# Side-chain swaps in a nanobody against a LytTR-type domain

The target was an HTH LytTR-type domain-containing protein from Aliidiomarina, or possibly one domain of it: MFDIHQELFAAKSAPGIVEVIRLSNVSHIKASGNYVDFELLNGHVFHRMTLTRLKEQLPAHFIQVHRSFIINLAHLQRLQSELGRYTECVLTGGKTVPIGKQYRKMLLDLLRIDQSDHVD

The starting binder was a 125-residue nanobody: EVQLVESGGGLVQPGGSLRLSCAASGVTSSRALMGWFRQAPGKGREFVATHTNENGGGRTNYADSVKGRFTISRDNAGNSVYLQMNSLRAEDTAVYYCLFLPLPADSGNPLYAYWGQGTQVTVSS

In silico complex, binder last:
């Protein structure tokens, strides 16, 4: 029986070519011109799409941390701090991804809830 | 030192139920994301559910494959998270890992992701 779920993504890697990737194997995604680059455990796959539009198609645990980067929370090991600010995500395998200045507050808000002002 | 202990896994028939528990020790903060991921042989860790707050409610997120069947919850102290798994299917078979992302009070310190050792869930007739 095939385990075919939302975790499979059909990437248009070249004209007329579709590669099926398993999102659980993706550590992060980088914008590269008119393509995004899915970083996998042992390689990478291009997809013809902007990062913004791609984010709308990805599961909620894929989090944009930089104008050019989306990370997979399942691969997050830590947020590295410099001078009191979180500047990098460290992912499985020691891979690093920068946190954009404009994304820092949003990332921290996504990872926590304020207990004093919370609403459902 | 932060430690996570998962429990509640086991062997169950399709259509059955299990309740997973994850207890965090060494931390008293309630400002944390907690959640569940699972890993079947030959696959990476797959998202199952997250819970970002325990006081008076909170945001939950579920993988589409488990919505309506799984429910994540958290105790009032905020150091334990639970996953009620109903209507289990063979494809839910995996090792289930607890994730704990405590936000430190001072952003001068790294925010570490803590992962449990895992609990096996096997759904088989």
């Amino acid at each position: 029986m095939f385990d075919i779920h939302q975790e499979l993504f059909a990437a248009k890697s070249a004209p007329g070519i579709v590669e099926v990737i398993r999102l659980s194997n993706v550590s992060h995604i980088k914008a590269s011109g008119n393509y995004v680059d899915f970083e996998l455990l042992n390689g990478h796959v291009f997809h013809r799409m902007t990062l913004t539009r791609l984010k709308e198609q990805l599961p909620a645990h894929f989090i944009q941390v930089h104008r050019s980067f989306i990370i997979n929370l399942a691969h997050l090991q830590r947020l590295q701090s410099e001078l009191g600010r979180y500047t990098e995500c460290v992912l499985t395998g020691g891979k690093t991804v920068p946190i954009g200045k404009q994304y820092r507050k949003m990332l921290l808000d996504l990872l926590r809830i304020d207990q004093s002002d919370h609403v459902d | 030192e932060v430690q996570l202990v998962e429990s509640g896994g086991g062997l169950v028939q399709p259509g059955g139920s299990l309740r997973l528990s994850c207890a965090a020790s060494g931390v008293t903060s309630s400002r944390a994301l907690m959640g569940w991921f699972r890993q079947a042989p030959g696959k990476g860790r797959e998202f199952v559910a997250t819970h970002t707050n325990e006081n008076g409610g909170g945001r939950t997120n579920y993988a589409d494959s488990v919505k309506g069947r799984f429910t994540i919850s958290r105790d009032n102290a905020g150091n334990s998270v639970y996953l009620q798994m109903n209507s289990l299917r063979a494809e839910d078979t995996a090792v289930y890992y607890c994730l704990f992302l405590p936000l430190p009070a001072d952003s001068g310190n790294p925010l570490y992701a803590y992962w449990g050792q895992g609990t096996q869930v096997t759904v088989s007739s």

In the starting model, the binder's CDR3 ran along a target strand, pairing backbones with Q77 and L79 and reaching S81 and Y86. Binder framework residues covered target H61, L73 and A74, while CDR1 met target L111. Numbering is sequential along each chain rather than by an antibody scheme.

Every structure and outcome here was computed, and no affinity was measured. Each mutant was built on, and compared with, the best design so far, called the incumbent. Swaps always refer to the binder.

## 1. G58V and L111W

Predicted affinity fell sharply. Binder L111, in CDR3, had paired its backbone with target L79 and packed against L79 and Y86, whereas G58 in CDR2 had no lasting contact. The mutant could not be placed reliably. Tryptophan may have been too bulky, or valine may have disallowed a backbone shape open to glycine.

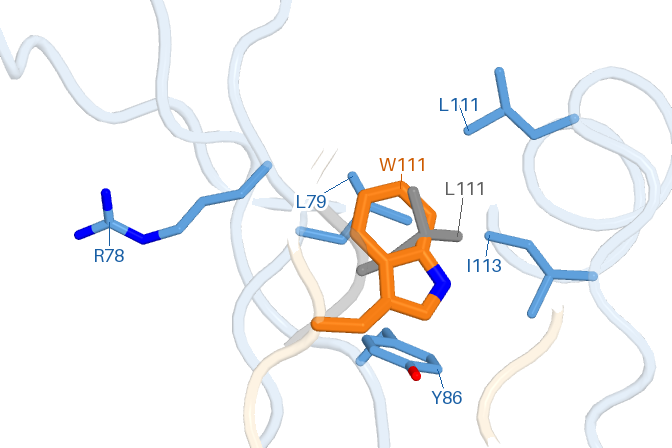
L111W near target L79 and Y86, with the old side chain gray, the new one orange and target residues blue. Dashes in these pictures mark polar contacts in a single prediction; only those that persist from model to model count as bonds in the text.

## 2. L33M and G58E

This mutant scored below the incumbent. Binder L33, in CDR1, had rested against target L111, and no dependable binding mode emerged after the swaps. Methionine is greasy too, but may fit less snugly than branched leucine. Glycine 58 was also replaced again, so either change could have been responsible.

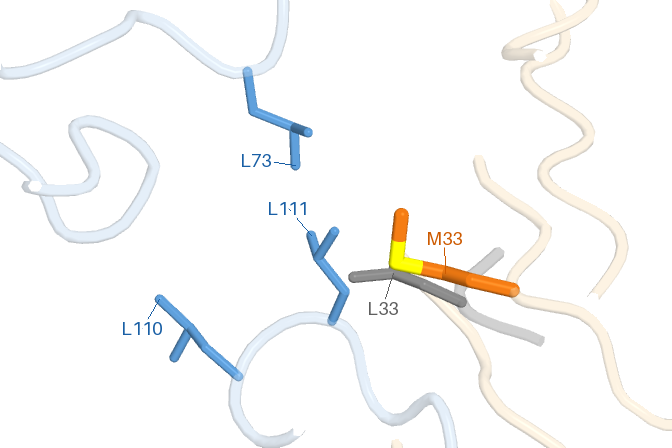
L33M beside target L73, L110 and L111.

## 3. R31N and N55L

Predicted affinity was essentially unchanged, and the incumbent stayed. In CDR1, binder R31 had grazed target R112, while the shorter, neutral asparagine packed against target I113. Position 55 in CDR2 made no persistent contact with either side chain. An extra contact did not by itself make a better design.

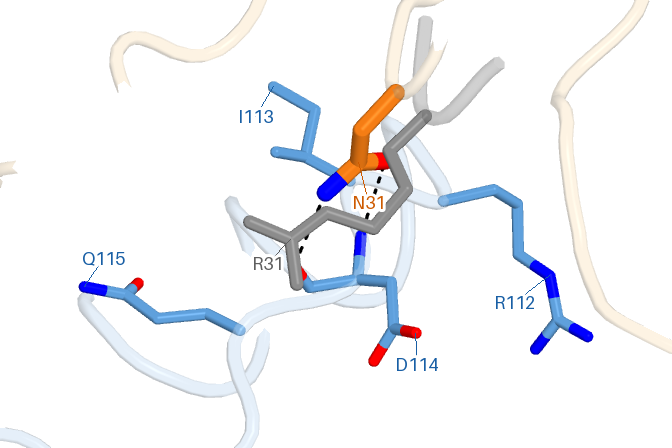
R31N near target R112, I113 and D114.

## 4. R59E and P110Q

The pair scored far below the incumbent, with no trustworthy model of the complex. Binder R59, in CDR2, had hydrogen-bonded to the backbone of target D109. Glutamate cannot donate such a bond and might be repelled by that aspartate. Binder P110 had only brushed target L79, Q80 and Y86, but its ring may have held CDR3 in shape.

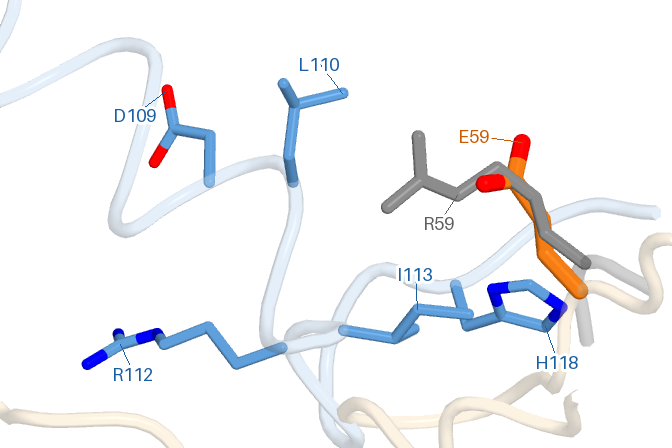
R59E laid onto the earlier design's pose, near target D109, L110 and R112.

## 5. L99F and A113S

These CDR3 swaps brought a steep fall in predicted affinity. Binder L99 had packed on target L73, and binder A113 had lain against target Q77, backbone bonded to backbone. The mutant's position was too uncertain to read new contacts. A phenyl ring might have crowded L73, though this pair alone could not separate the two swaps.

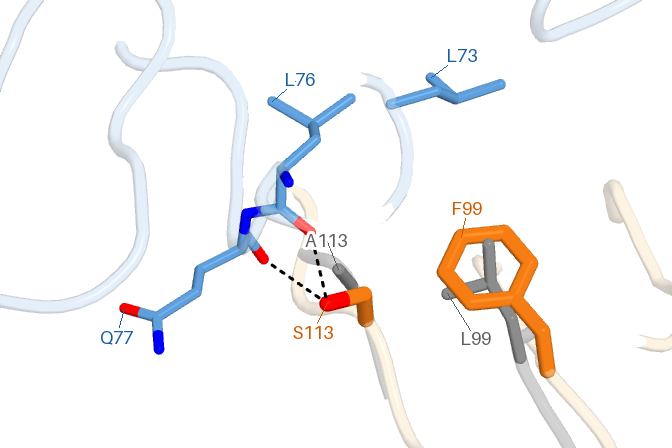
L99F and A113S with target L73, L76 and Q77.

## 6. G108D and N109R

Predicted affinity rose, and both CDR3 swaps entered the incumbent. Binder G108 had merely skimmed target S81 and G84, whereas aspartate formed a hydrogen bond to the G84 backbone. Binder R109 kept the main-chain bond that asparagine had made to target Y86. The added bond plausibly helped to anchor the loop.

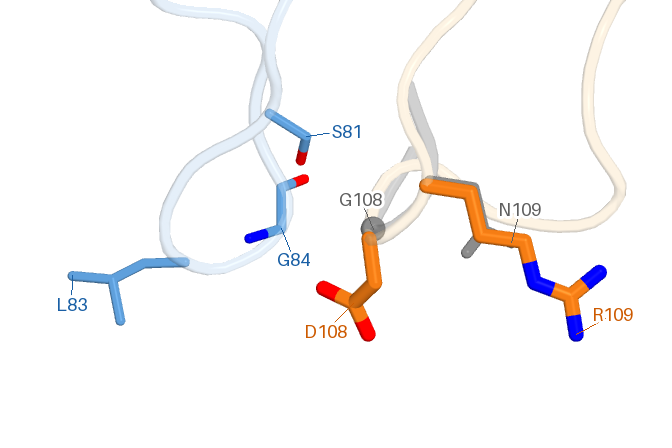
G108D and N109R near target S81, L83 and G84.

## 7. L33E and R109L

The mutant scored well below the incumbent and had no reliable placement. Glutamate introduced a charge where binder L33 had packed on target L111, a probable cost in greasy surroundings. Binder R109 had bonded to target Y86 through its backbone, which leucine could in principle also do. That made L33E the likelier cause, without proving it.

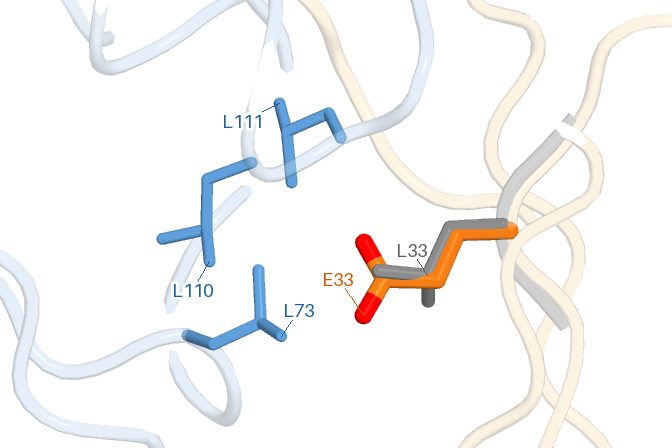
L33E laid onto the earlier design's pose, beside target L73, L110 and L111.

## 8. E54K and A105P

This pair scored above the incumbent and replaced it. In CDR2, binder E54 had lightly touched target R112, and lysine lightly touched both R112 and D117. Position 105 in CDR3 had no sustained contact before or after. These contacts did not explain the gain, although proline may have stiffened the loop usefully.

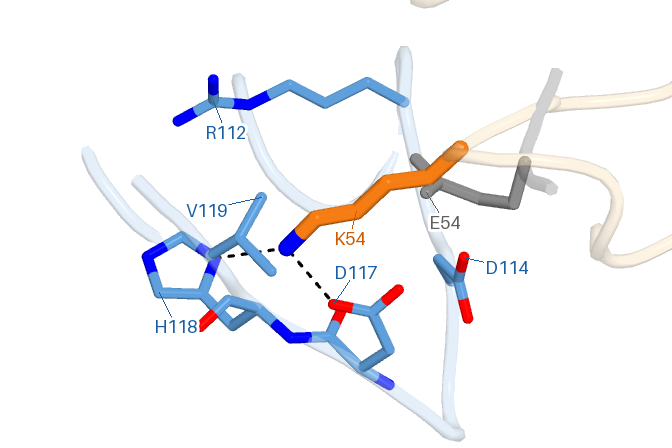
E54K near target R112, D114 and D117.

## 9. T52V and D108G

Predicted affinity fell. In CDR2, valine packed on target R112 as binder T52 had, though it lacked threonine's hydroxyl. Returning binder position 108 to glycine removed the hydrogen bond to target G84 and left only glancing contacts with S81 and G84. The result fitted a useful role for that bond, but valine could have shared the blame.

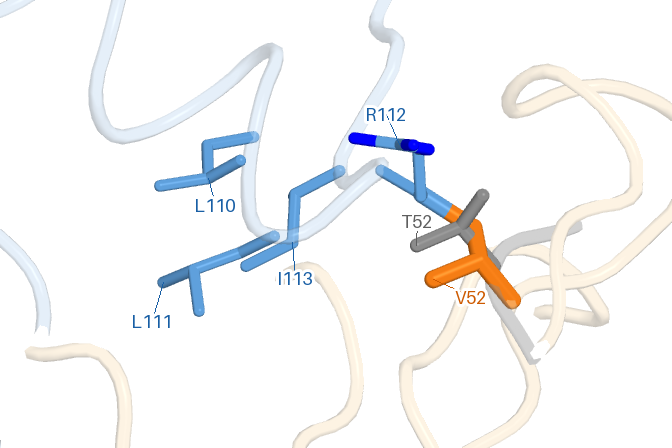
T52V beside target L110, L111, R112 and I113.

## 10. A32G and A113S

Together these swaps raised predicted affinity, and both were kept. Binder S113 preserved alanine's packing and backbone pairing with target Q77 and added a hydrogen bond to the backbone of target L76. A small hydroxyl seemed well suited to this exposed stretch of main chain. In CDR1, binder position 32 went from no regular contact to grazing target L111.

Nearby, binder L33 gained packing on target L73 as binder F37 lost it, and binder L111 reached target I113. Because serine was tolerated here, L99F became the stronger suspect in mutant 5, although the backgrounds differed.

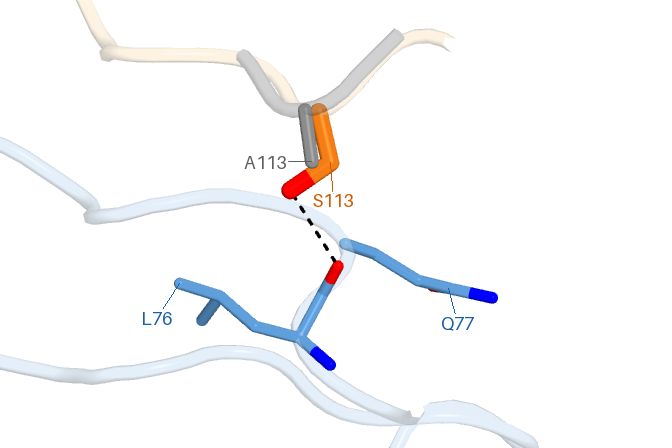
A113S beside target L76 and Q77.

## 11. R109P and L111Y

Predicted affinity dropped a long way, and the complex could not be modelled with confidence. Binder R109 had made a backbone bond to target Y86, and proline, which lacks an amide hydrogen, may have disrupted that arrangement. Binder L111 had paired with target L79 and packed among L79, Y86 and I113. Tyrosine, like tryptophan earlier, may have been too large there.

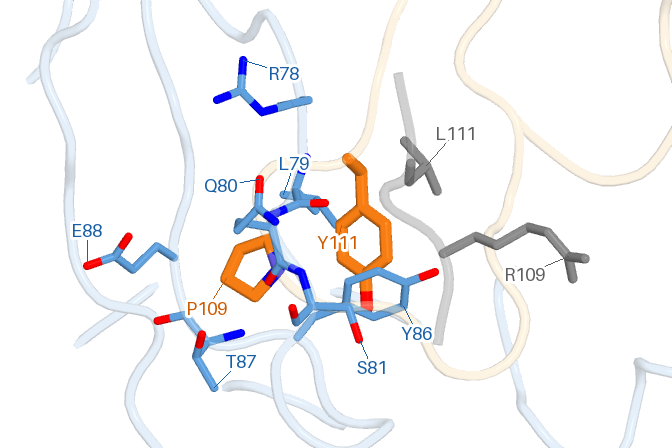
R109P and L111Y laid onto the earlier design's pose, near target L79, S81 and Y86.

## 12. T52V and D106E

The mutant scored below the incumbent. Binder position 52 shifted its packing from target R112 to L110, and E106 in CDR3 lost aspartate's faint contacts with target Y86 and H118. Binder L33 gained backbone pairing with target L111, but binder L101 stopped packing on that residue. Hydrogen bonds from binder G44 to target S24 and binder D108 to target G84 also disappeared. These scattered losses probably outweighed the gain.

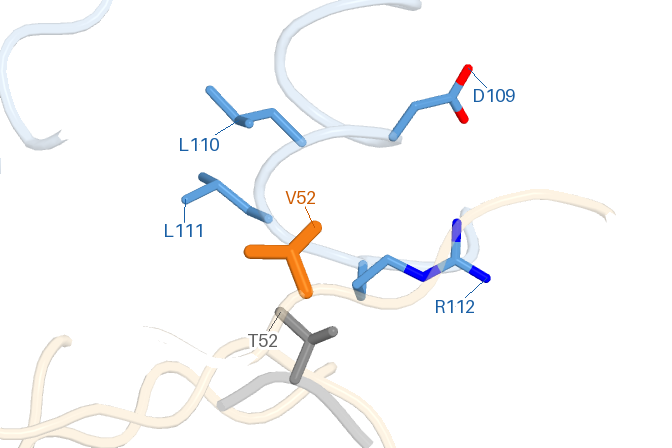
T52V near target D109, L110 and R112.

## 13. T52Q and P105Q

A large fall in predicted affinity followed, and the binder shifted on the target. Binder Q52 exchanged threonine's packing on target R112 for a hydrogen bond to the target L110 backbone. Binder P105 had by then acquired a backbone bond to target H118, which Q105 lacked. Binder D64 gained packing on target Q6, but the new contacts apparently could not offset a displaced interface.

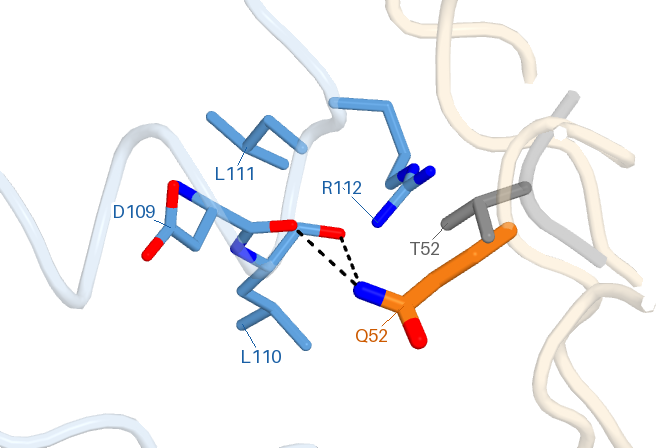
T52Q near target D109, L110 and R112.

## 14. L103G and D106G

The double glycine mutant scored far below the incumbent. Binder L103, in CDR3, had packed on target I113 and H118, and glycine lost both. G106 replaced aspartate's slight contacts with a backbone bond to target Y86, while binder D108 lost its bond to target G84. Binder R31, L101 and P104 gained packing on target D114, L76 and I113, respectively. Removing a greasy side chain and loosening the loop probably cost more than this repaid.

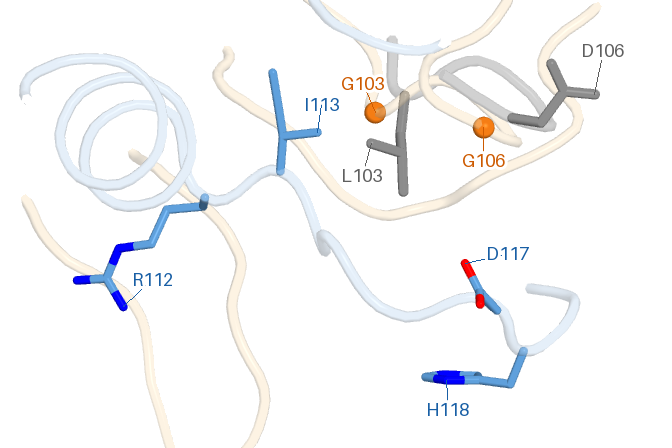
L103G and D106G near target R112, I113 and H118.

## 15. L103M and S107L

Predicted affinity rose, making this mutant the incumbent. Binder M103 packed on target R112 instead of I113 and H118, retaining a hydrophobic contact that glycine had not supplied. In CDR3, binder L107 kept serine's backbone bond to target S81 and its packing on Y86, but traded a hydrogen bond to G84 for packing there.

Binder L101 also gained target L73, while binder T52 left target R112 and binder R31 moved near that like charge. Better nonpolar coverage may explain the net gain, though neither swap was tested alone.

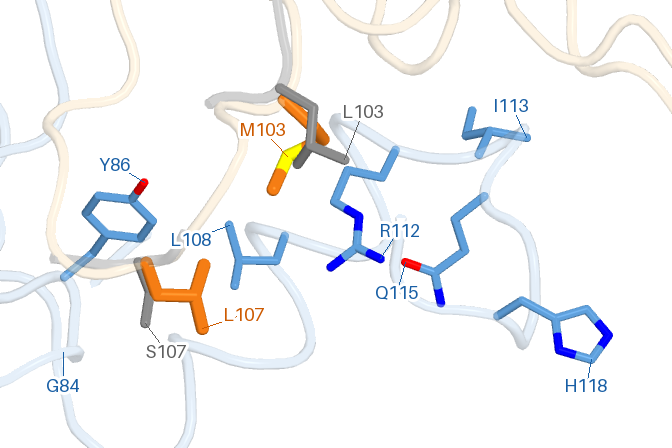
L103M and S107L near target G84, Y86, R112 and I113.

## 16. T52I and K54R

This pair scored below the incumbent. Binder T52 had only grazed target I113, whereas isoleucine packed on target L110 and R112. Binder K54 no longer had a stable contact, and arginine just brushed target D109 and R112. Meanwhile binder M103 lost target R112 and binder L101 lost target L73, suggesting that the new CDR2 packing came at CDR3's expense.

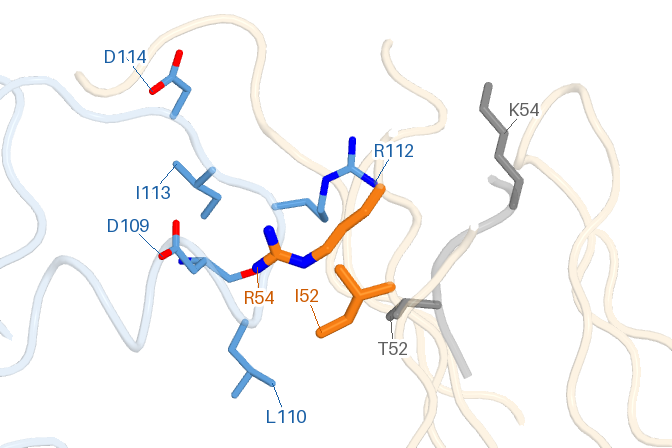
T52I and K54R near target D109, L110 and R112.

## The best design and its lessons

Mutant 15 was the best design overall. It carried A32G, E54K, L103M, A105P, S107L, G108D, N109R and A113S, and scored far above the start with a confidently predicted interface.

Its sequence was: EVQLVESGGGLVQPGGSLRLSCAASGVTSSRGLMGWFRQAPGKGREFVATHTNKNGGGRTNYADSVKGRFTISRDNAGNSVYLQMNSLRAEDTAVYYCLFLPMPPDLDRPLYSYWGQGTQVTVSS

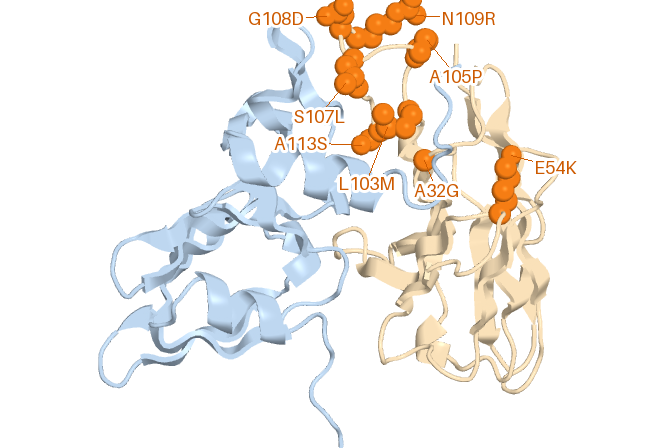
The whole final complex, with the target pale blue, the binder pale orange and side chains that differ from the start as orange spheres.

The predictions favored a CDR3 fastened along the target's strands, with backbone bonds from binder positions 107, 109, 111 and 113 to target S81, Y86, L79 and Q77, respectively. The preferred side chains were leucine at 107 and 111 against target Y86, aspartate at 108 for the G84 backbone, and serine at 113 for the L76 backbone.

They also favored aliphatic cover for target L73 and L111, supplied by binder L33, L99 and L101, with binder M103 against target R112. The framework aromatics F37, F47 and W115 covered target H61 and A74 but were never varied.

Since swaps always came in pairs, the cautions are tentative. The predictions disfavored designs with aromatics at binder 99 or 111, methionine or glutamate at 33, glutamate at 59, proline at 109, or glycine at 103. Every design that replaced binder T52, G58 or P110 also scored lower, as did those that lost the bond from binder D108 to target G84.